# Changing a nanobody's interface with FlbT

The target is the probable flagellum biosynthesis repressor protein FlbT from Sinorhizobium medicae.

Target sequence: MKSTLRISLKSGERIFVNGAVLRVDRKVAIEFLNDVTFLLENHVLQPEDATTPLRQLYFIAQMILINPEGADQSTSMFRKSIVMLVNCFRNDEVLAELKRIDGLVTQGRAFEALKAIRALYPIEDQILNAQEMTPATVEQIRKEIAPWR

Starting nanobody, numbered sequentially along the chain: QVQLVESGGGVVQPGRSLRLSCAASGFTFGIFMMGWYRQAPGKQRELVASILTMLGITNYADSVKGRFTISRDNSKNTMYLQMNSLKPEDTAVYYCATLYLRKLEVYTYWGQGTQVTVSS

Predicted starting complex, target first:
């Protein structure tokens, strides 16, 4: 028995589906008749909202998928980001997941990496609230995410 | 719209230094990556150096590692390329570029280019 997924899109709303970016010109309902990978535009992380280390990692992984022209460059920077973050976190679950996430991206499975990073958000929030990262490292990361104004 | 203006190109002898600047203006809050590209006559445009706004991660082409340094000054919305130990093979038009994300759409904005010539 196969289930289907039905989603609604508002006029002007965009969706990423298997490498294509679509925009609808009216309110529509879409039914996926088989399994697909997709990103709703409201779930696409914007630069100004990537305010934590793992949200920034998520952003880089997201760009591997939605900007295929720049995917090699984004993948290289993703791996450098993993190395930086492995040296910043002390939590064993986060460290183990970062290694797994890096493996997923290396295997071309960036969608699975996005899910794995997002699953770490509650743990990241707990770590940051409890200040379980070094203060100098947290401050350095905050300075690097400052937008141009 | 994002506007990019390069400056700092010129003619120099091998072994000398130049510093390129790229000033950004307009709607810059969506910029997530900035970079320098170069194109020599008859060749494809190639990435020289780039910097993410995320985590401050930089990347360099192998041919320039150790000689070139990319940096930015957020107070001036300006990106720099410090080019040391210049070689004749560095001769090219250098372009500033930014990647901008809005929703699901990625835009690339290019500067006009600045000529760098390294010759005796």
């Amino acid at each position: 028995m196969k289930s289907t997924l039905r989603i609604s899109l508002k006029s002007g709303e965009r969706i990423f589906v298997n490498g294509a970016v679509l925009r609808v010109d009216r309110k529509v309902a879409i039914e996926f008749l088989n399994d697909v990978t997709f990103l709703l535009e409201n779930h696409v992380l914007q630069p100004e909202d990537a305010t934590t280390p793992l949200r920034q990692l998520y952003f880089i992984a997201q760009m591997i998928l939605i900007n295929p022209e720049g995917a090699d460059q984004s993948t290289s920077m993703f791996r450098k980001s993993i190395v930086m973050l492995v040296n910043c976190f002390r939590n064993d679950e986060v460290l183990a997941e970062l290694k797994r996430i890096d493996g997923l991206v290396t295997q071309g499975r960036a969608f699975e990496a996005l899910k794995a990073i997002r699953a770490l958000y509650p743990i990241e929030d707990q770590i940051l609230n409890a200040q379980e990262m070094t203060p100098a490292t947290v401050e350095q990361i905050r300075k690097e995410i400052a937008p141009w104004r | 719209q994002v506007q990019l203006v390069e400056s700092g190109g010129g003619v120099v002898q091998p072994g000398r230094s130049l510093r390129l600047s790229c000033a950004a203006s307009g709607f810059t809050f969506g910029i997530f990556m900035m970079g320098w590209y170069r194109q020599a006559p008859g060749k494809q445009r190639e990435l020289v150096a780039s910097i993410l706004t995320m985590l401050g991660i930089t990347n360099y082409a192998d041919s320039v590692k150790g000689r070139f340094t990319i940096s930015r000054d957020n107070s001036k919305n300006t990106m720099y390329l410090q080019m040391n130990s210049l070689k004749p093979e560095d001769t090219a038009v250098y372009y500033c570029a930014t990647l901008y994300l809005r929703k699901l759409e990625v835009y690339t904005y290019w500067g006009q280019g600045t000529q760098v010539t390294v010759s005796s």

All structures and binding outcomes here are computed predictions, not measurements.

## 1. M33R/M54F/L101F/R102I

The first candidate alters all three binding loops. In CDR1, Met33 touches FlbT's Gln73 and Met77. Met54 in CDR2 and Leu101 in CDR3 both meet target Pro47 and Phe59, while the nanobody's Arg102 grazes target Gln46.

Computed binding goes down sharply. The complex cannot be modelled reliably, so no single change can be blamed. The starting design remains the parent.

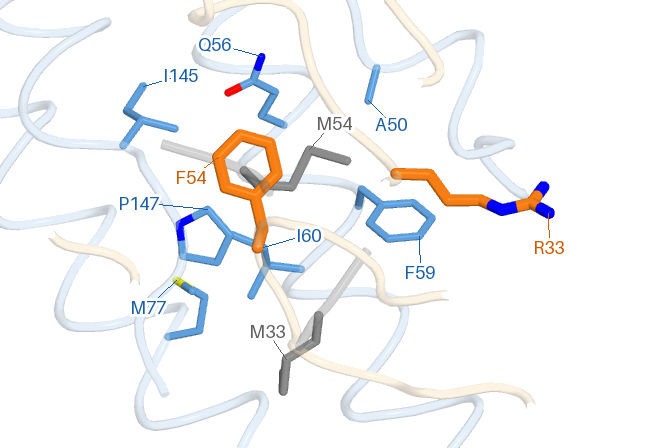
M54F and M33R, with old side chains gray, new ones orange and target residues, including Phe59, Ile60 and Met77, blue. The close-ups each come from a single predicted structure, whose polar contacts are dashed; the text goes by what most predictions agree on, which may be fewer bonds.

## 2. M33R

Now only Met33 changes, putting a charged side chain where methionine rests against target Gln73 and Met77.

The change is predicted to be tolerated, with no real gain, and is not kept. Arg33 preserves both contacts and hydrogen-bonds to Gln73. An added hydrogen bond need not help, perhaps because polar groups must shed water to form it.

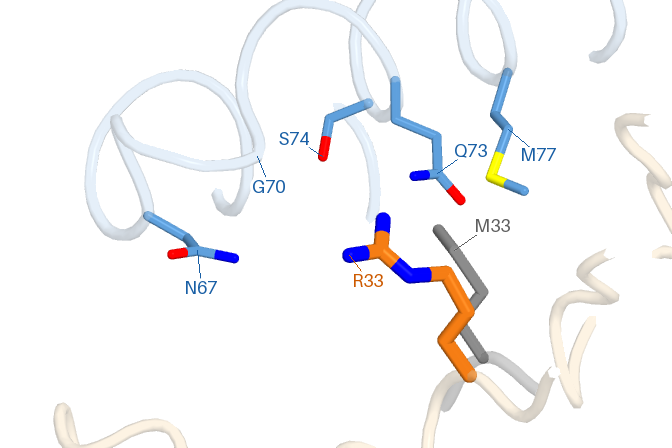
M33R beside target Gln73, Ser74 and Met77.

## 3. N59I

Asn59 in CDR2 touches target Met77 and hydrogen-bonds to target Lys80.

With isoleucine there, computed binding holds steady, and the parent stays. Ile59 lies against target Gln73, Met77 and Lys80, so extra nonpolar contact may offset the lost bond.

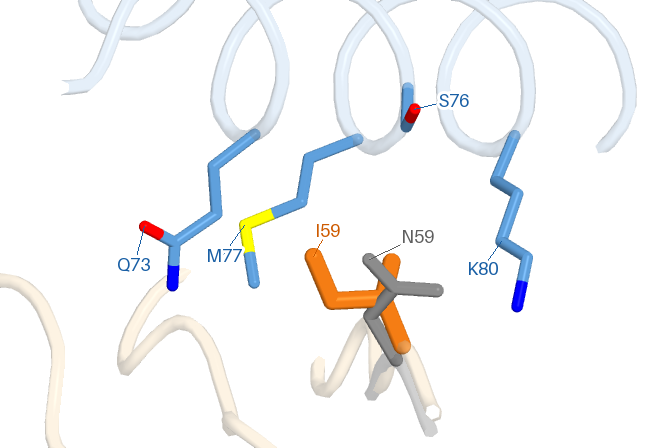
N59I with target Gln73, Ser76, Met77 and Lys80.

## 4. M33G

Glycine removes the CDR1 side chain that reaches target Gln73 and Met77.

The modelled interaction gets weaker, and the change is dropped. Gly33 makes no lasting contact with FlbT. The likely cost is an uncovered patch of helix, possibly compounded by a more flexible loop.

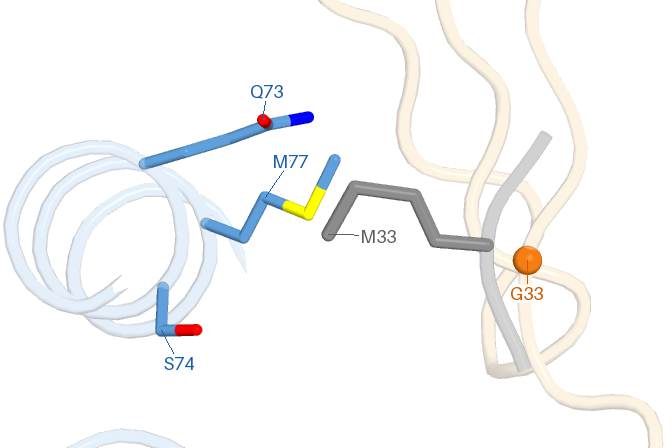
M33G opposite target Gln73, Ser74 and Met77.

## 5. L104N/V106R

In CDR3, Leu104 nestles among target residues including Ile15, Phe16, Val21 and Val44, while Val106 touches target Asn67.

This pair is predicted to be severely damaging and is discarded. No dependable binding arrangement emerges. Polar asparagine probably suits that greasy patch poorly, though the bulky arginine could also be responsible.

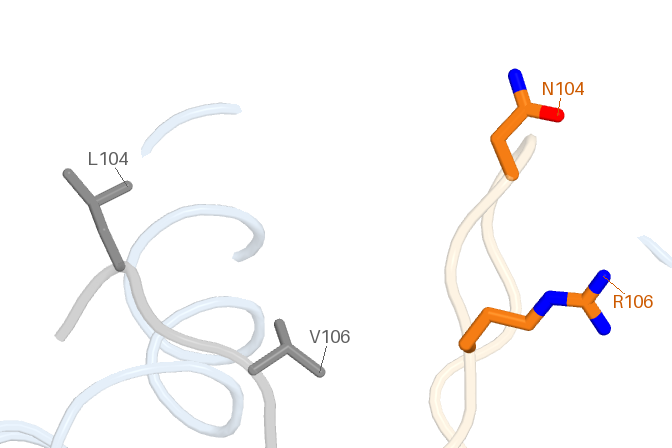
L104N and V106R, with the old binder superimposed on the new pose.

## 6. M54F/L55N/L101F/R102I

The nanobody's Met54 and Leu101 flank target Phe59, and its Arg102 skims target Gln46. Leu55 in CDR2 touches target Gln56, Met84 and Leu85, among others, and its backbone hydrogen-bonds to Gln56.

Computed binding goes up, making this candidate the parent. Phe54 lies against target Ala50, Gln56, Phe59 and Ile60 and takes over the backbone bond. Phe101 keeps leucine's contacts and adds target Val44, Gln46 and Ile66. Asn55 and Ile102 hardly engage FlbT. The rings may cover this largely hydrophobic surface better, but the gain belongs to the four changes together. Three of them also appear in candidate 1, which shows how much context matters.

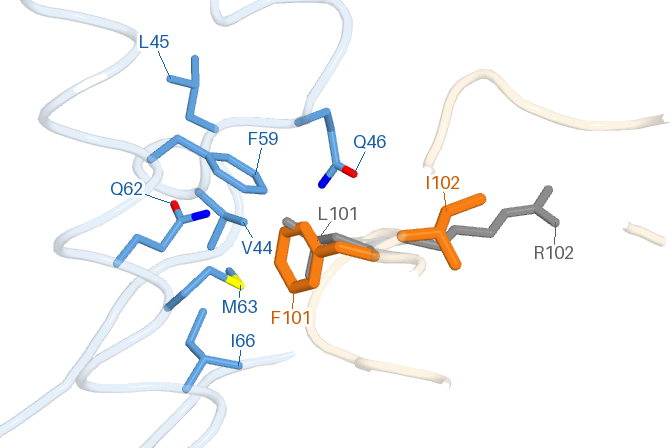
L101F and R102I with target Val44, Gln46, Phe59, Met63 and Ile66.

## 7. L52Y/I57V

Both positions sit in CDR2. Leu52 contacts target Ile60 and Met77, and Ile57 runs along target Met77, Lys80, Ser81 and Met84.

The result is a weaker modelled interaction, so the parent stands. Tyr52 adds target Phe59, but Val57 no longer reaches Ser81 or Met84. Either the shorter valine or crowding by tyrosine could account for the decline.

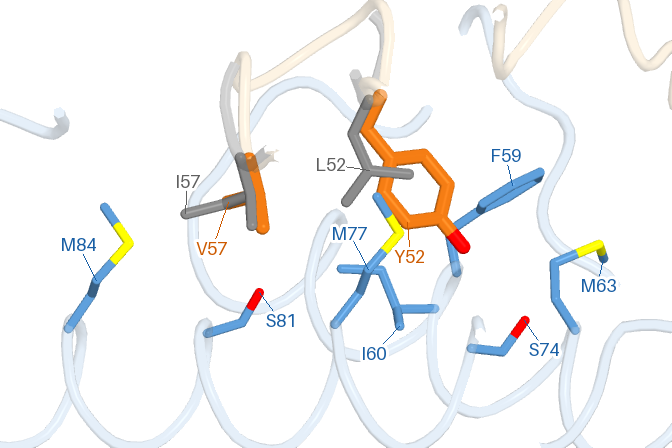
I57V and L52Y near target Phe59, Ile60, Met77, Ser81 and Met84.

## 8. N55L

This change restores the original CDR2 leucine in place of Asn55, which only brushes target Gln56, Ile60 and Ser81.

Computed binding goes down, and asparagine stays. Leu55 gains contact with target Gln56, Met84 and Ile145, yet the nanobody's Phe54 loses its backbone bond to Gln56. In this parent, asparagine may help by letting its neighbour sit well.

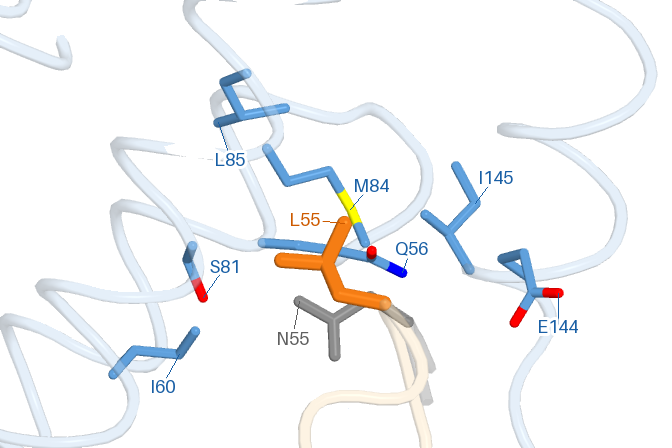
N55L among target Gln56, Met84, Glu144 and Ile145.

## 9. F32Y/N55L/F101L/I102R

Phe32 in CDR1 contacts target Pro47, Phe59 and Met63. Its change accompanies three reversions: at Asn55 and Ile102, both marginal contacts, and at Phe101, which spreads across target Val44, Phe59, Ile66 and their neighbours.

The set is predicted to be tolerated but brings no advance, and is not adopted. Leu101 covers less surface, while Tyr32 hydrogen-bonds to target Asn67 and Arg102 forms a salt bridge with target Glu48. These polar gains may balance the losses.

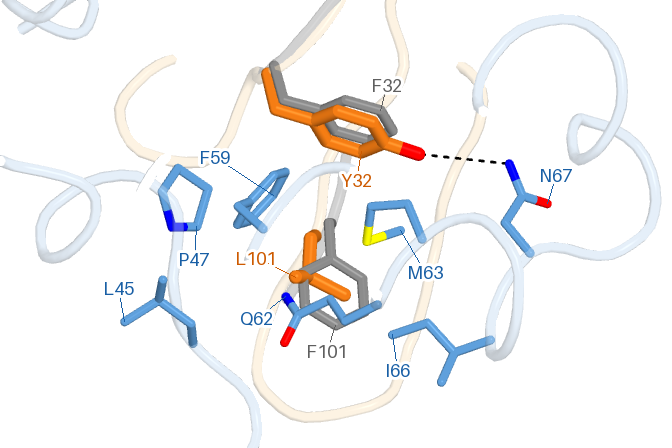
F101L and F32Y with target Pro47, Phe59, Met63 and Asn67.

## 10. F32Y

Here the sole change adds a hydroxyl to the CDR1 ring facing target Pro47, Phe59 and Met63.

Computed binding is essentially unchanged, and Phe32 remains. Tyr32 keeps the same partners without bonding to target Asn67, suggesting that the ring does the useful work.

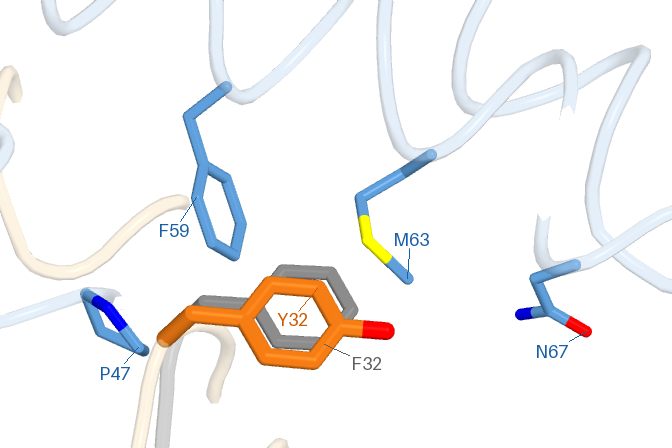
F32Y beside target Pro47, Phe59, Met63 and Asn67.

## 11. L104F

The parent's Leu104, in CDR3, meets the target strand residues Arg14, Ile15, Phe16 and Val21, along with Val44 in a loop.

The modelled interaction gets slightly stronger, and this becomes the parent. Phe104 retains those contacts and also reaches target Glu41. A larger hydrophobic side chain probably fills the site a little more fully.

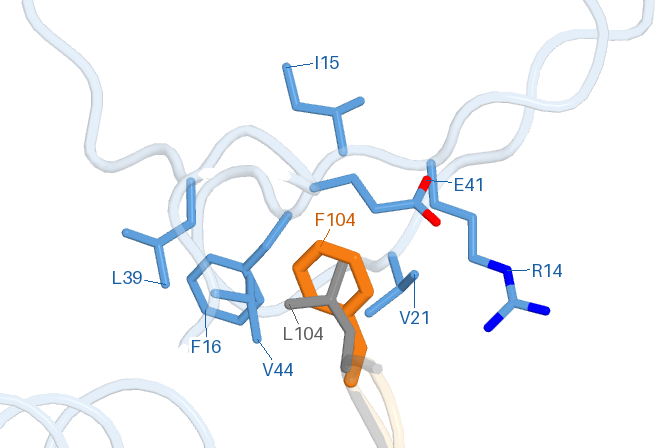
L104F among target Arg14, Ile15, Phe16, Val21, Glu41 and Val44.

## 12. M33R/L99Q

Met33 in CDR1 still rests on target Gln73 and Met77, whereas Leu99 in CDR3 has no consistent partner on FlbT.

Together the changes are predicted to be slightly advantageous, and both carry forward. Arg33 keeps methionine's contacts and hydrogen-bonds to target Gln73 and Ser74, while Gln99 lightly touches target Asn67 and Gln73. The pair may suit this polar patch. M33R alone is neutral in an earlier parent, so neither change can take sole credit.

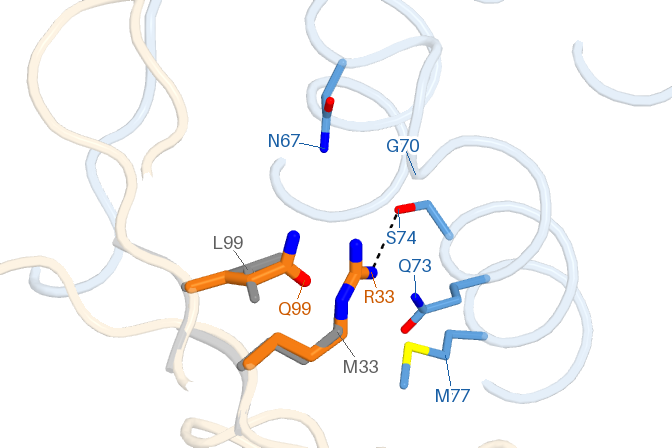
M33R and L99Q near target Asn67, Gln73, Ser74 and Met77.

## 13. F32W

Tryptophan enlarges the CDR1 ring lying against target Pro47, Phe59 and Met63.

The modelled interaction is about as strong as before, leaving the parent in place. Trp32 touches the same residues, so its extra bulk apparently finds nothing more to cover.

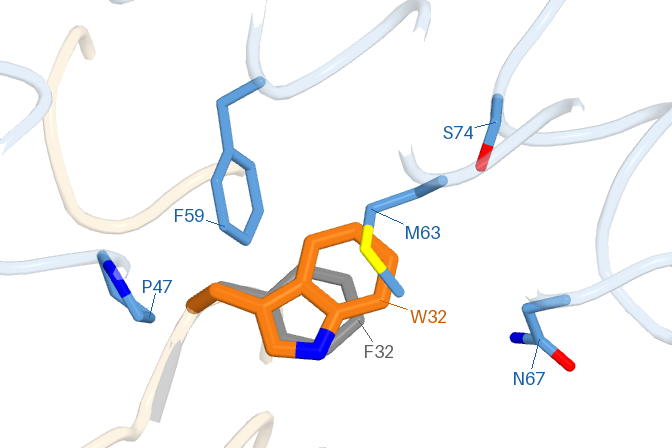
F32W with target Pro47, Phe59 and Met63.

## 14. F54L

Phe54 in CDR2 sits against target Ala50, Gln56, Phe59 and Ile60.

Computed binding goes down a little, and phenylalanine is retained. Leu54 picks up target Pro47 and a backbone bond to target Ile145, but lets go of Gln56 and Ile60. The ring seems to span this helix face better.

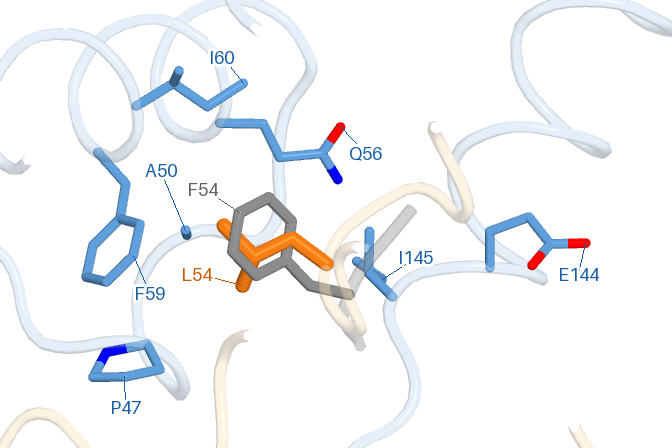
F54L near target Pro47, Ala50, Gln56, Phe59 and Ile60.

## 15. R33S/I57G

Arg33 in CDR1 hydrogen-bonds to target Gln73 and Ser74, and Ile57 in CDR2 covers target Met77, Lys80 and Ser81.

Shrinking both is predicted to be damaging, so neither change is kept. Ser33 has no persistent contact, and Gly57 scarcely reaches FlbT. The nanobody's Tyr37 and Ser50 also lose hydrogen bonds to target Gln73. As candidates 4 and 7 suggest, this stretch of FlbT probably needs side chains with reach.

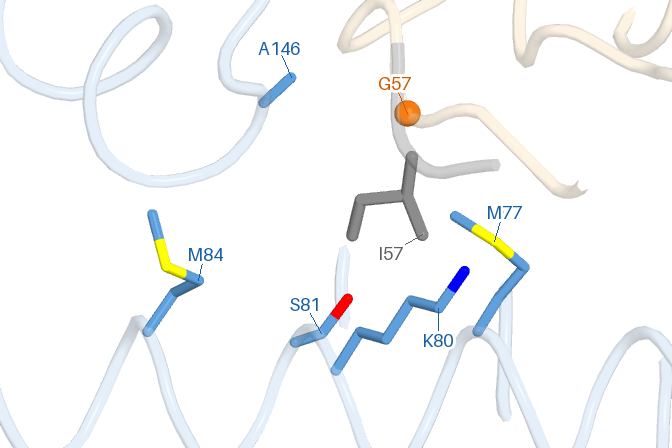
I57G opposite target Met77, Lys80, Ser81 and Met84.

## 16. F29Y/F101Y

Two rings each gain a hydroxyl. Phe29 in CDR1 touches target Glu48, and Phe101 in CDR3 occupies the surface around target Phe59, Met63 and Ile66.

The modelled interaction gets much weaker, and the candidate is set aside. Tyr29 loses its hold on FlbT, and neighbouring Gly30 loses a backbone bond to target Glu48. Tyr101 keeps most contacts and hydrogen-bonds to target Gln62. A shifted CDR1 or a buried hydroxyl may be costly, but the contacts do not fully explain so large a drop.

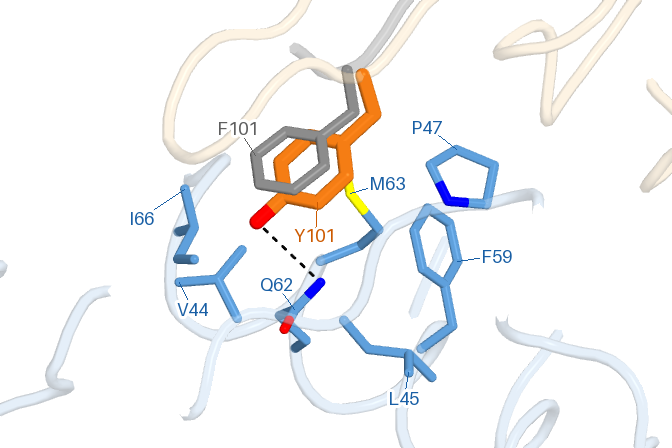
F101Y among target Val44, Phe59, Gln62, Met63 and Ile66.

## 17. F32Y/F54P/F101L/I102S

The nanobody's Phe32, Phe54 and Phe101, one from each loop, converge on target Phe59. Its Ile102 only skirts target Gln46.

Computed binding goes down steeply, and the parent is unchanged. Tyr32 bonds to target Asn67 and Ser102 stays peripheral, but Pro54 loses target Ile60 and Leu101 retains only target Phe59 and Met63. Removing two rings together may thin the interface, and proline may also distort CDR2.

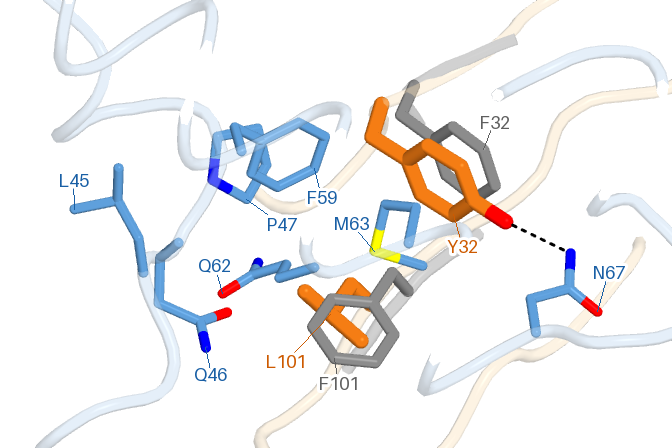
F101L and F32Y beside target Pro47, Phe59, Met63 and Asn67.

## 18. F101L/F104L

Two CDR3 rings return to leucine: Phe101, centred near target Phe59 and Met63, and Phe104, beside target Ile15, Phe16 and Val21.

The double change is predicted to be tolerated, with no gain to carry forward. Leu101 contacts only target Pro47, Phe59 and Met63, and Leu104 loses target Phe16. The smaller footprint does not explain the even result, though it suggests that leucine supplies enough hydrophobic contact in this parent.

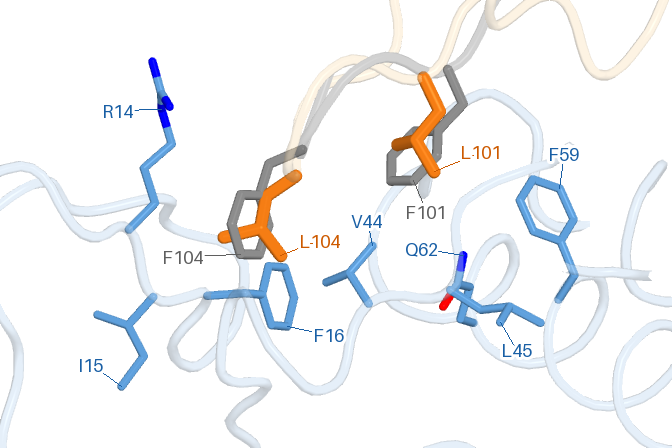
F104L and F101L with target Arg14, Ile15, Phe16, Val44 and Phe59.

## The resulting design and what FlbT favors

Candidate 12 is the best overall. It carries M33R/M54F/L55N/L99Q/L101F/R102I/L104F, and its confidently modelled interaction is far stronger than that of the starting design.

Final sequence: QVQLVESGGGVVQPGRSLRLSCAASGFTFGIFRMGWYRQAPGKQRELVASILTFNGITNYADSVKGRFTISRDNSKNTMYLQMNSLKPEDTAVYYCATQYFIKFEVYTYWGQGTQVTVSS

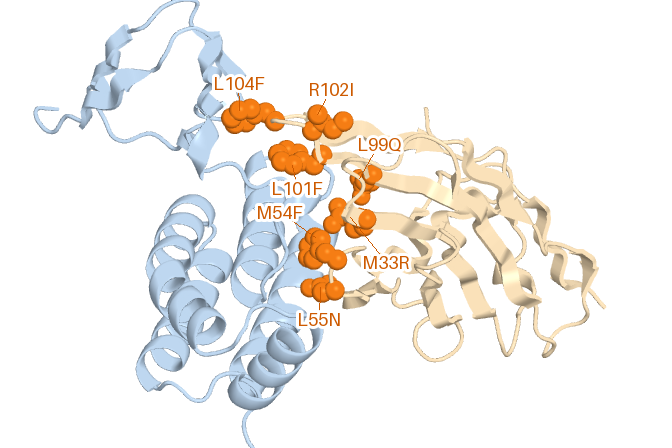
The whole final complex, with FlbT pale blue, the nanobody pale orange and side chains that differ from the start as orange spheres.

The predictions favor a hydrophobic cluster around target Phe59, built from nanobody positions 32, 54 and 101. Phenylalanine, tyrosine and tryptophan all serve at 32, while phenylalanine has a slight edge over leucine at 54. Position 104 needs a hydrophobic side chain for the target's strand patch. Phenylalanine fits both 101 and 104, although a pair of leucines does about as well in the final design.

Along the target stretch from Gln73 to Ser81, the predictions favor a long side chain at nanobody position 33, such as arginine paired with Gln99, together with Leu52 and Ile57. Beside the nanobody's Phe54, asparagine is preferred to leucine at 55 despite making little contact.

The predictions argue against glycine at nanobody position 33. On the less certain evidence of combined changes, they also discourage shortening 57, proline at 54, polar replacements at 104 and 106 together, and paired tyrosines at 29 and 101.